Target, N-(5'-phosphoribosyl)anthranilate isomerase from bacteria: MFVKVCGLKTFEQIDKAVELGYDAVGFVMHKPSKRYVNAEEAAGLIKHAQGRIKTFVVGVTFDEVKEAAHLADYVQVSEAVSLPNLAYASDRDERDVKCALFVYDASRGSGVYKGFPEWLSAYRDKLLISGGLSPENAAGSVRAVRPFGADVSSGVEKDGVKDYELMKKFINAVRGADI

Starting binder, a 70-residue minibinder: NELEKEIEEVKEEYKEALEEAIERGIDEKESSYAKEYGEYAFKTVKLLDEESKKKLIRNAKEYIKFLEEQ

Predicted structure:
Amino acid sequence: MFVKVCGLKTFEQIDKAVELGYDAVGFVMHKPSKRYVNAEEAAGLIKHAQGRIKTFVVGVTFDEVKEAAHLADYVQVSEAVSLPNLAYASDRDERDVKCALFVYDASRGSGVYKGFPEWLSAYRDKLLISGGLSPENAAGSVRAVRPFGADVSSGVEKDGVKDYELMKKFINAVRGADI
Amino acid sequence: NELEKEIEEVKEEYKEALEEAIERGIDEKESSYAKEYGEYAFKTVKLLDEESKKKLIRNAKEYIKFLEEQ
Repeated sequence: MFVKVCGLKTFEQIDKAVELGYDAVGFVMHKPSKRYVNAEEAAGLIKHAQGRIKTFVVGVTFDEVKEAAHLADYVQVSEAVSLPNLAYASDRDERDVKCALFVYDASRGSGVYKGFPEWLSAYRDKLLISGGLSPENAAGSVRAVRPFGADVSSGVEKDGVKDYELMKKFINAVRGADI
Repeated sequence: NELEKEIEEVKEEYKEALEEAIERGIDEKESSYAKEYGEYAFKTVKLLDEESKKKLIRNAKEYIKFLEEQ
């Protein structure tokens, strides 16, 4: 199963994600985010990661990520942009949006254990489940939804900083459930 | 160098694919995204290392194919 960790800001965090067997890392270019990196920082992080792990640039709009979009493997935005490598982030059924990946954002506040609507089955082959995932709910979420992959950010942090033991627990839980 | 020559060729192919897609009537918002993507992608080529140049070529060729399908 495809496993992504988002909101990385340092080379060490990338190296750890690679060591733990993550498939992708995400760099957040949305200024209001505590995990924000600017375009120059994102380019440096992508350069460090390339060849070893897939990279996402993440924002709300294309305008936020446009300066680094050409370097990344995926462009993750909540805007329905016509891009071949779009990872479309939404919490609604929008089947007319062409995307390489559909990222379901459950951050609307419902617990992951309640929150996966039946219409997600239409996206299963390109679905990343996201929003509120953690080592504790990952296995249940994966078994219930059977997605293409899972995405985590705050669920593997302590005090807003990526915690490598939580990152290890998360990927082990996801892959243990993907039997 | 050889990668920079290939990038110049891809840049011209990208521009042509975009112009042809515009002629076929792609949405104005989509053409704007493709223009901005190309502007940033091809502007800093000489500053890119070899792996970044290879990534740029691959990504741009995928976008060319995408534009041709519009």

The target site combines a helical stretch (Phe62, Asp63, Lys66, Ala69, His70, Leu71), loop residues Glu67, Ala72, Asp73 and Glu79 through Asn85, and nearby Lys47, Gln50 and Lys54. Every structure and outcome here is computed, and none comes from an assay. All mutations are in the binder, and each design is built on and compared with the baseline, the best design so far.

## Design 1

Problem. Leu3Ile, Tyr40Asn and Ser52Gly alter helices 1, 2 and 3 of the starting binder, which has no reliable pose from which to read contacts. Keep or toss, binding-wise?

Solution. Predicted binding is about the same, so the baseline stays. There is still no dependable pose to interpret.

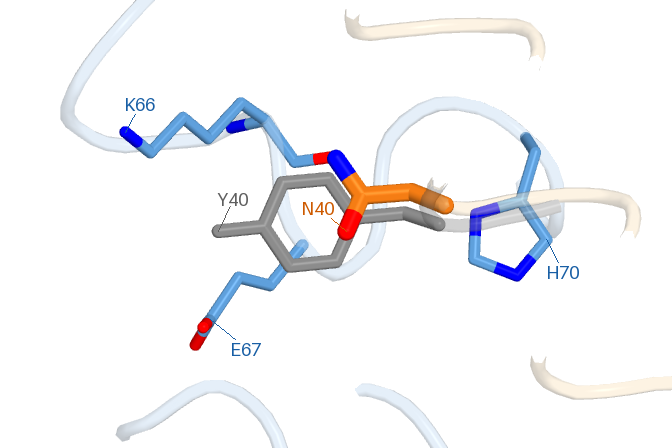
Tyr40Asn with target Lys66, Glu67 and His70; in the close-ups the old side chain is gray, the new one orange and the target's residues blue. These views use one predicted model apiece and draw its polar contacts as dashes; the text follows the consensus of the predictions, so the two can differ.

## Design 2

Problem. Glu51, in helix 3, likewise has no assignable contacts. Could Glu51Gly boost affinity?

Solution. Yes, predicted binding improves greatly, and this becomes the baseline. A pose emerges in which Gly51 only grazes target Gln50, too little to explain the gain. Removing a charged side chain may let this end of the helix approach the target.

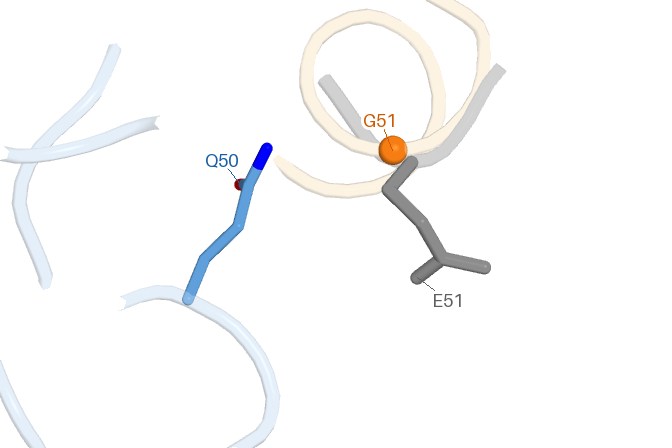
Glu51Gly with target Gln50.

## Design 3

Problem. Tyr33, in helix 2, lies against target Phe62, Glu79 and Val81 and hydrogen-bonds to that glutamate. Phe66, in helix 3, rests on target Ser82, Leu83, Pro84 and Lys98. Tell me whether Tyr33Asn with Phe66Trp affects binding.

Solution. It seems to: predicted binding weakens. Asn33 retains only target Phe62, and Trp66 only target Ser82. Binder Glu62 settles against target Pro84, but binder Tyr63 loses its hydrogen bond to the target's Ser82 backbone. Asparagine may be too short or tryptophan too bulky.

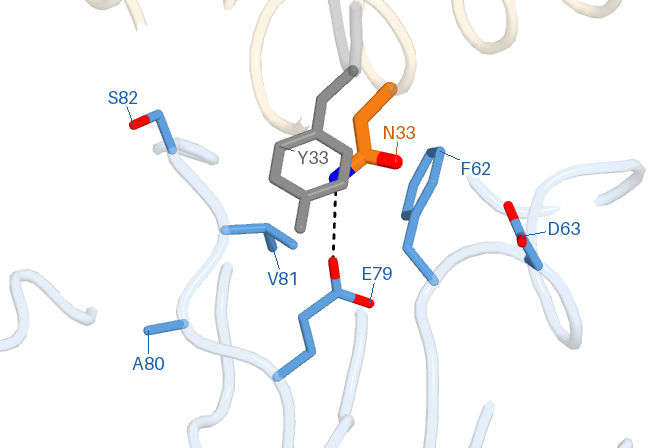
Tyr33Asn with target Phe62, Asp63 and Glu79 through Ser82.

## Design 4

Problem. Tyr33Gln replaces the same tyrosine, and Glu62Ala shortens a helix 3 residue that just brushes target Pro84. Do they make a better or a worse binder?

Solution. A better one, by prediction, and both carry forward. Gln33 reaches target Phe62 and Val81, while Ala62 sits against target Pro84. A methyl group plausibly suits the nonpolar proline ring better than a carboxylate does, though neither mutation is tested alone.

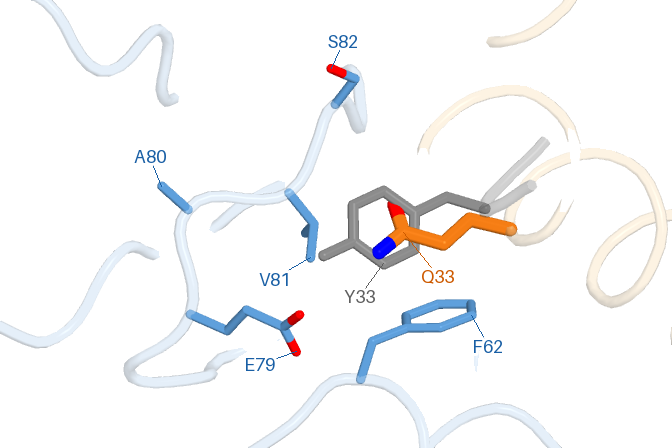
Tyr33Gln with target Phe62 and Glu79 through Ser82.

## Design 5

Problem. Tyr40 lies along target Lys66 and Glu67, and Ala62 meets target Pro84. Tyr63, in helix 3, covers target Leu83 and Pro84 and hydrogen-bonds to the target's Ser82 backbone. Do Tyr40Arg, Ala62Met and Tyr63Leu push affinity up or down?

Solution. Far down, in the prediction, and no reliable pose remains. Arginine may be repelled by target Lys66, methionine may crowd the proline, and leucine cannot supply tyrosine's hydrogen bond. Any of these could be responsible.

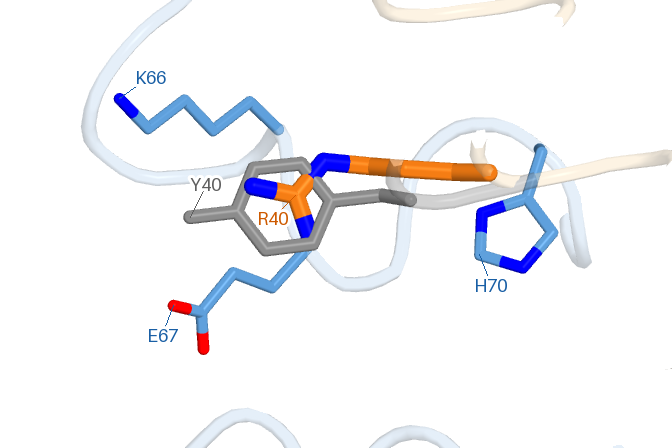
Tyr40Arg with target Lys66, Glu67 and His70.

## Design 6

Problem. In helix 3, Asn59 hydrogen-bonds to the backbone of target His70 and Ala72, and Glu69 forms a salt bridge with target Lys98. Asn59Pro with Glu69Asp: keep or toss?

Solution. Toss; computed binding is much worse, and the pose becomes uncertain. Proline lacks asparagine's side-chain amide and tends to disrupt helices, making it the likelier cause, although the shorter aspartate could contribute.

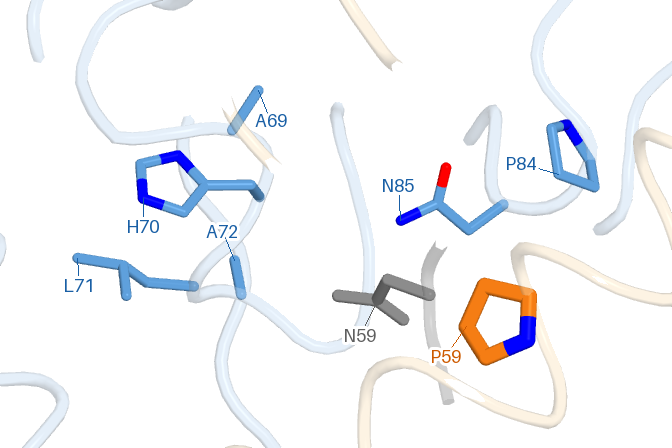
Asn59Pro with target Ala69 through Ala72, Pro84 and Asn85.

## Design 7

Problem. Ser52 lightly touches target Lys47, Gln50 and Leu71. Could Ser52Ile strengthen binding?

Solution. No, it is expected to reduce binding. Ile52 presses against target Gln50, which also gains a hydrogen bond from binder Lys55. However, binder Leu48 leaves target Leu71, and binder Phe66 leaves target Lys98. The larger, branched side chain probably nudges the binder out of position.

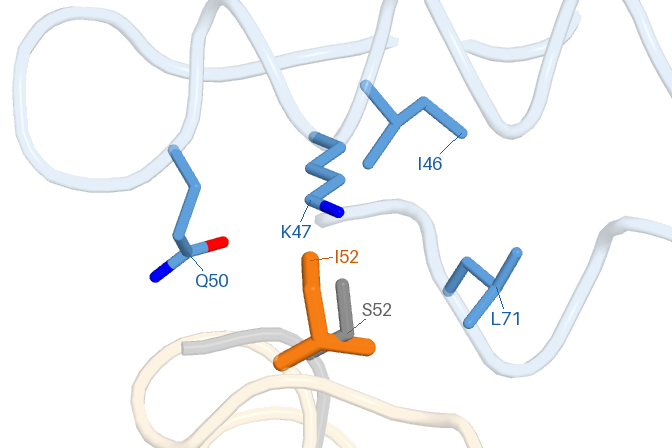
Ser52Ile with target Ile46, Lys47, Gln50 and Leu71.

## Design 8

Problem. In this baseline, the Gly51 backbone hydrogen-bonds to target Gln50, and Asn59 holds the backbone of target His70 and Ala72. Tell me whether Gly51Glu with Asn59Met affects binding.

Solution. Predicted binding weakens greatly. Glu51 finds no lasting partner, and Met59 trades the hydrogen bonds for contact with target Asn85. The binder also releases target Lys47 and Leu71, while gaining contacts at target Glu79 and Ser82. Undoing Design 2 and removing the amide could both matter.

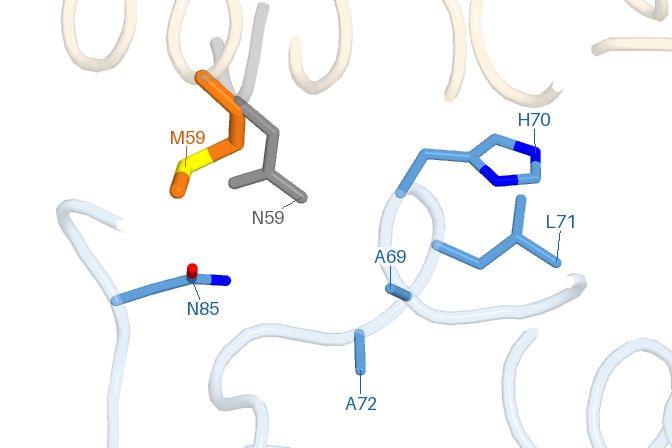
Asn59Met with target Ala69 through Ala72 and Asn85.

## Design 9

Problem. Leu56, in helix 3, nestles against target His70. Does Leu56Phe make a better or a worse binder?

Solution. A much worse one, in the model, with no trustworthy pose. Aromatic rings can stack on histidine, but this spot seems to favor the particular size and shape of leucine.

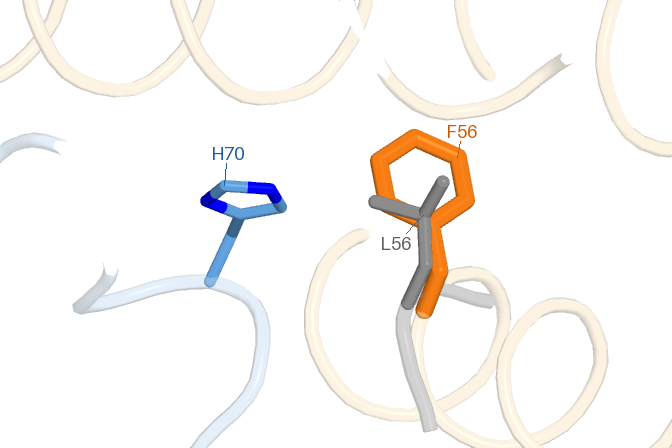
Leu56Phe with target His70.

## Design 10

Problem. Leu56 contacts target His70, Tyr63 engages target Ser82 through Pro84, and Glu69 pairs with target Lys98. Which way do Leu56Ala, Tyr63Phe and Glu69Lys move affinity?

Solution. Sharply down, by prediction, and the binder has no definite placement. Alanine offers less packing surface, phenylalanine lacks the hydrogen-bonding hydroxyl, and lysine puts like charges together. Their separate effects are unknown.

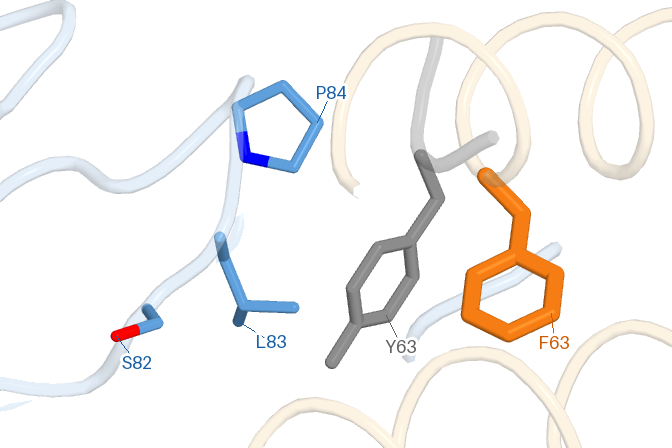
Tyr63Phe, laid onto the baseline's pose, with target Ser82, Leu83 and Pro84.

## Design 11

Problem. Glu36, in helix 2, lies against target Lys66 and forms a salt bridge with it, close to the like-charged target Asp63. Leu56 meets target His70. Glu36Asp with Leu56Ile: keep or toss?

Solution. Toss; modelled binding worsens. Asp36 preserves the same interactions, and Ile56 touches target His70 and Leu71. Helix 2 gains contacts with target Phe62 and Glu79, but binder Leu48 and Lys55 leave target Leu71, and binder Asp49 leaves target Lys47. Isoleucine's different branching may shift the fit, though aspartate cannot be excluded.

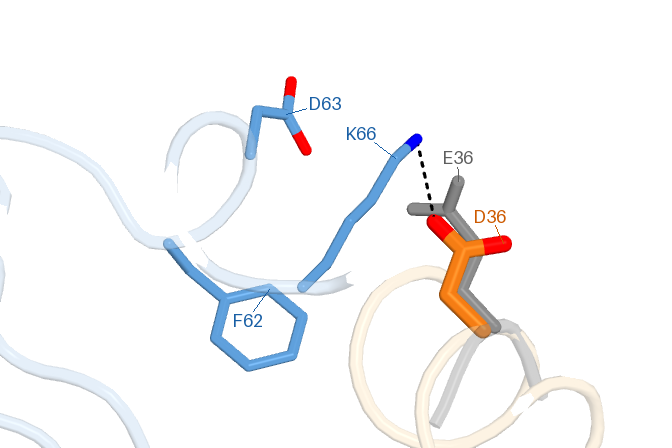
Glu36Asp with target Phe62, Asp63 and Lys66.

## Design 12

Problem. Glu30, in helix 2, touches and hydrogen-bonds to target Ser82, while Ala62 rests on target Pro84. Could Glu30His with Ala62Val raise affinity?

Solution. No, predicted affinity falls steeply, and the pose is no longer credible. Histidine may miss the hydrogen bond, or valine, a poorer helix former than alanine, may fit badly against the proline.

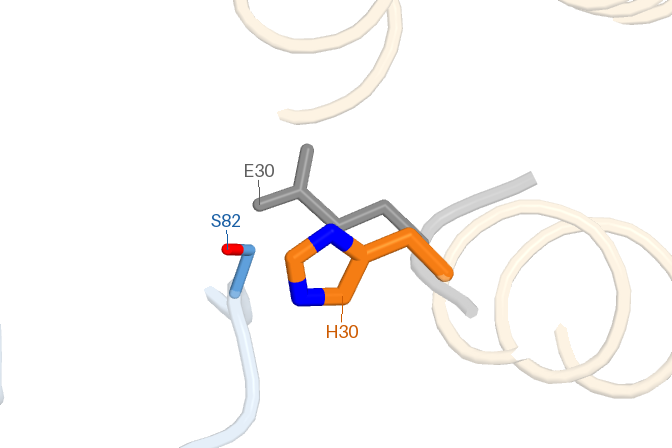
Glu30His with target Ser82.

## Design 13

Problem. Tyr40 lies along target Lys66 and Glu67, and Asp49, in the loop before helix 3, contacts target Lys47. Tell me whether Tyr40Arg with Asp49Lys affects binding.

Solution. It appears to: computed binding is far weaker, without a settled pose. Each mutation puts positive charge near a target lysine, so repulsion is plausible, as is the loss of tyrosine's packing.

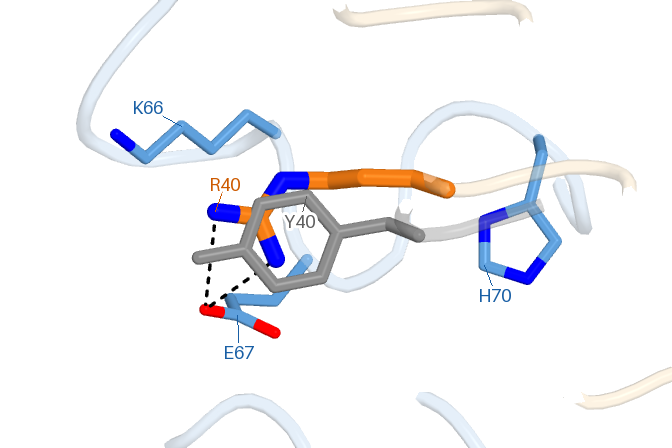
Tyr40Arg with target Lys66, Glu67 and His70.

## Design 14

Problem. Tyr40Glu replaces the ring against target Lys66 and Glu67, and Leu56His replaces the leucine against target His70. Is the result a better or a worse binder?

Solution. A far worse one is predicted, with no dependable pose. Both charges have now fared poorly at binder position 40, suggesting that the ring matters, though always alongside other mutations. Here the polar His56 could equally account for the loss.

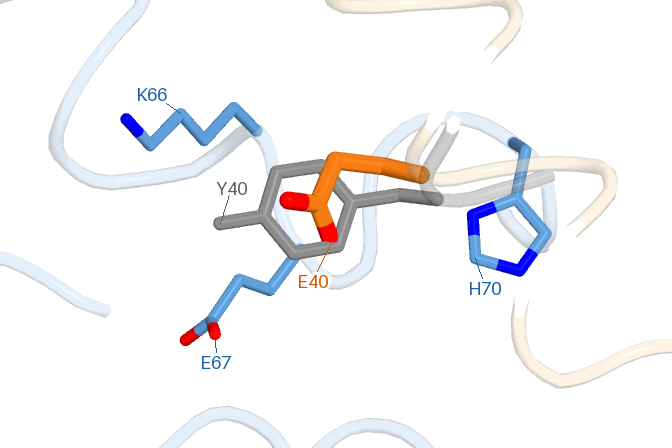
Tyr40Glu with target Lys66, Glu67 and His70.

## Design 15

Problem. Asp27, in the loop before helix 2, makes no persistent target contact. Does Asp27Pro push affinity up or down?

Solution. Up, by prediction, and this becomes the baseline. Pro27 also stays clear of the target, and binder Gln33 loses target Val81, so contacts do not explain the gain. Proline may stiffen the loop in a useful shape.

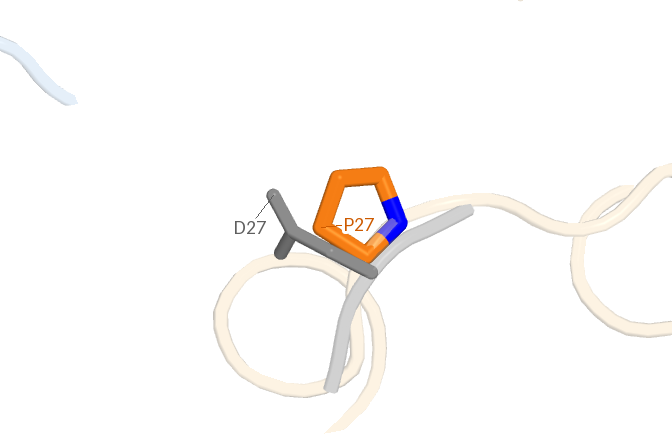
Asp27Pro, with no target residue close enough to be drawn.

## Design 16

Problem. Thr44, in a loop, has no regular target partner. Lys55, in helix 3, touches target Leu71 and forms a salt bridge with target Asp73. Phe66 covers target Ser82 through Pro84. Thr44Ser, Lys55Met and Phe66Val: keep or toss?

Solution. Keep; predicted binding improves, and all three join the baseline. Ser44 stays off the target, Met55 spreads over target Leu71, Ala72 and Asp73, and Val66 retains only target Pro84. Binder Gln33 regains target Val81, binder Tyr37 meets target Phe62, and the binder's Ser52 backbone hydrogen-bonds to target Gln50. Methionine's flexible, nonpolar chain may repay the lost salt bridge, but the credit cannot be divided.

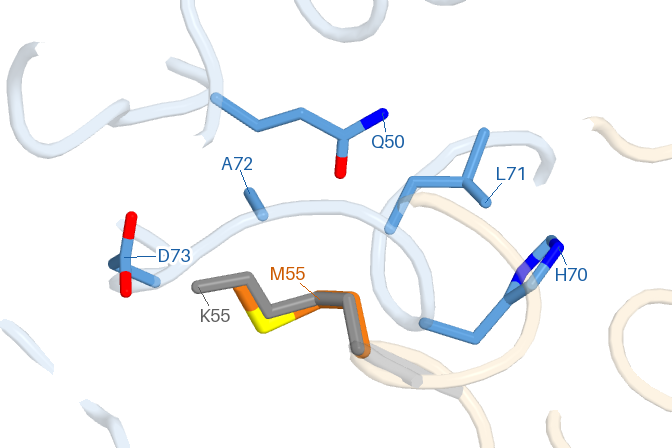
Lys55Met with target Gln50 and His70 through Asp73.

## Design 17

Problem. Asn59 rests on target His70 and hydrogen-bonds to the backbone of that residue and of target Ala72. Could Asn59Gln boost affinity?

Solution. No, it is predicted to reduce binding greatly. Gln59 hydrogen-bonds to the backbone of target Ala72 and Asp73, and both touches and hydrogen-bonds to target Asn85, but it abandons target His70. The extra methylene apparently carries the amide past its best position.

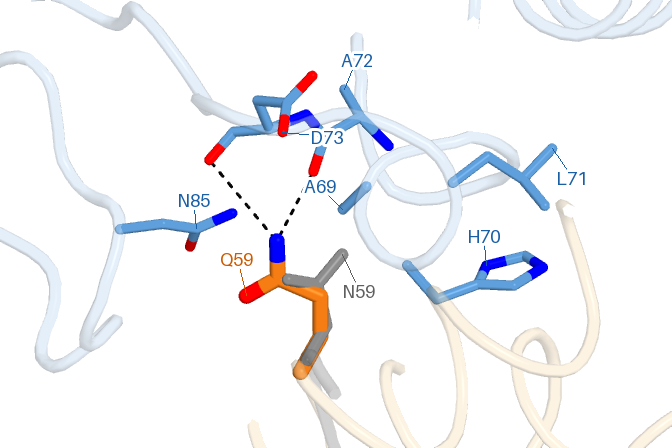
Asn59Gln with target Ala69 through Asp73 and Asn85.

## What the predictions favor

The best overall is Design 16, which has a confidently modelled interface and far better predicted binding than the start. It carries Asp27Pro, Tyr33Gln, Thr44Ser, Glu51Gly, Lys55Met, Glu62Ala and Phe66Val.

Its sequence: NELEKEIEEVKEEYKEALEEAIERGIPEKESSQAKEYGEYAFKSVKLLDEGSKKMLIRNAKAYIKVLEEQ

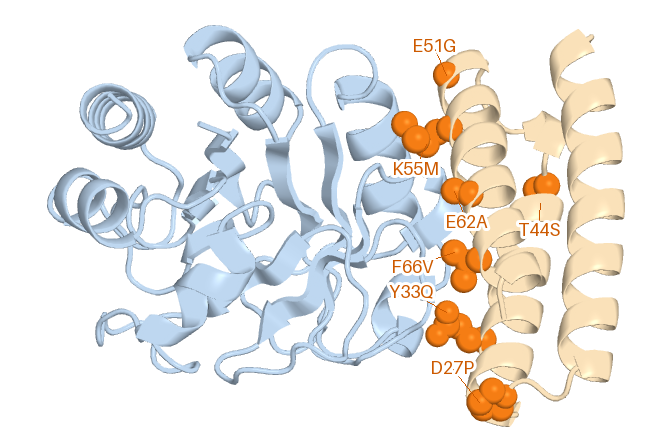
The whole final complex, with the target pale blue, the binder pale orange and side chains that differ from the start as orange spheres.

The predictions favor a close fit of binder helices 2 and 3 around target His70. Binder Asn59 supplies a short amide for the target backbone, while binder Leu56, Tyr37 and Ala41 pack against the histidine. Single mutations support asparagine over glutamine at 59 and leucine over phenylalanine at 56. They also favor glycine at binder position 51, a small serine at 52 near target Gln50, and proline at 27, away from the interface.

Other preferences are less certain, resting on combined mutations or contacts alone. Target Pro84 is met by small, nonpolar binder Ala62 and Val66 and by the ring of binder Tyr63. Binder Met55 covers target Leu71, binder Gln33 reaches target Phe62 and Val81, and binder Tyr40 lies along target Lys66. Around the edges, binder Lys29, Glu36 and Arg58 form salt bridges with target Glu79, Lys66 and Asp73, respectively, and binder Glu30 and Asp49 hydrogen-bond to target Ser82 and Gln50.

The predictions argue against extra bulk at binder positions 52 and 56 and any of the replacements tried for Asn59. More tentatively, they discourage enlarging Ala62, putting charge at 40 and placing positive side chains beside the target's lysines.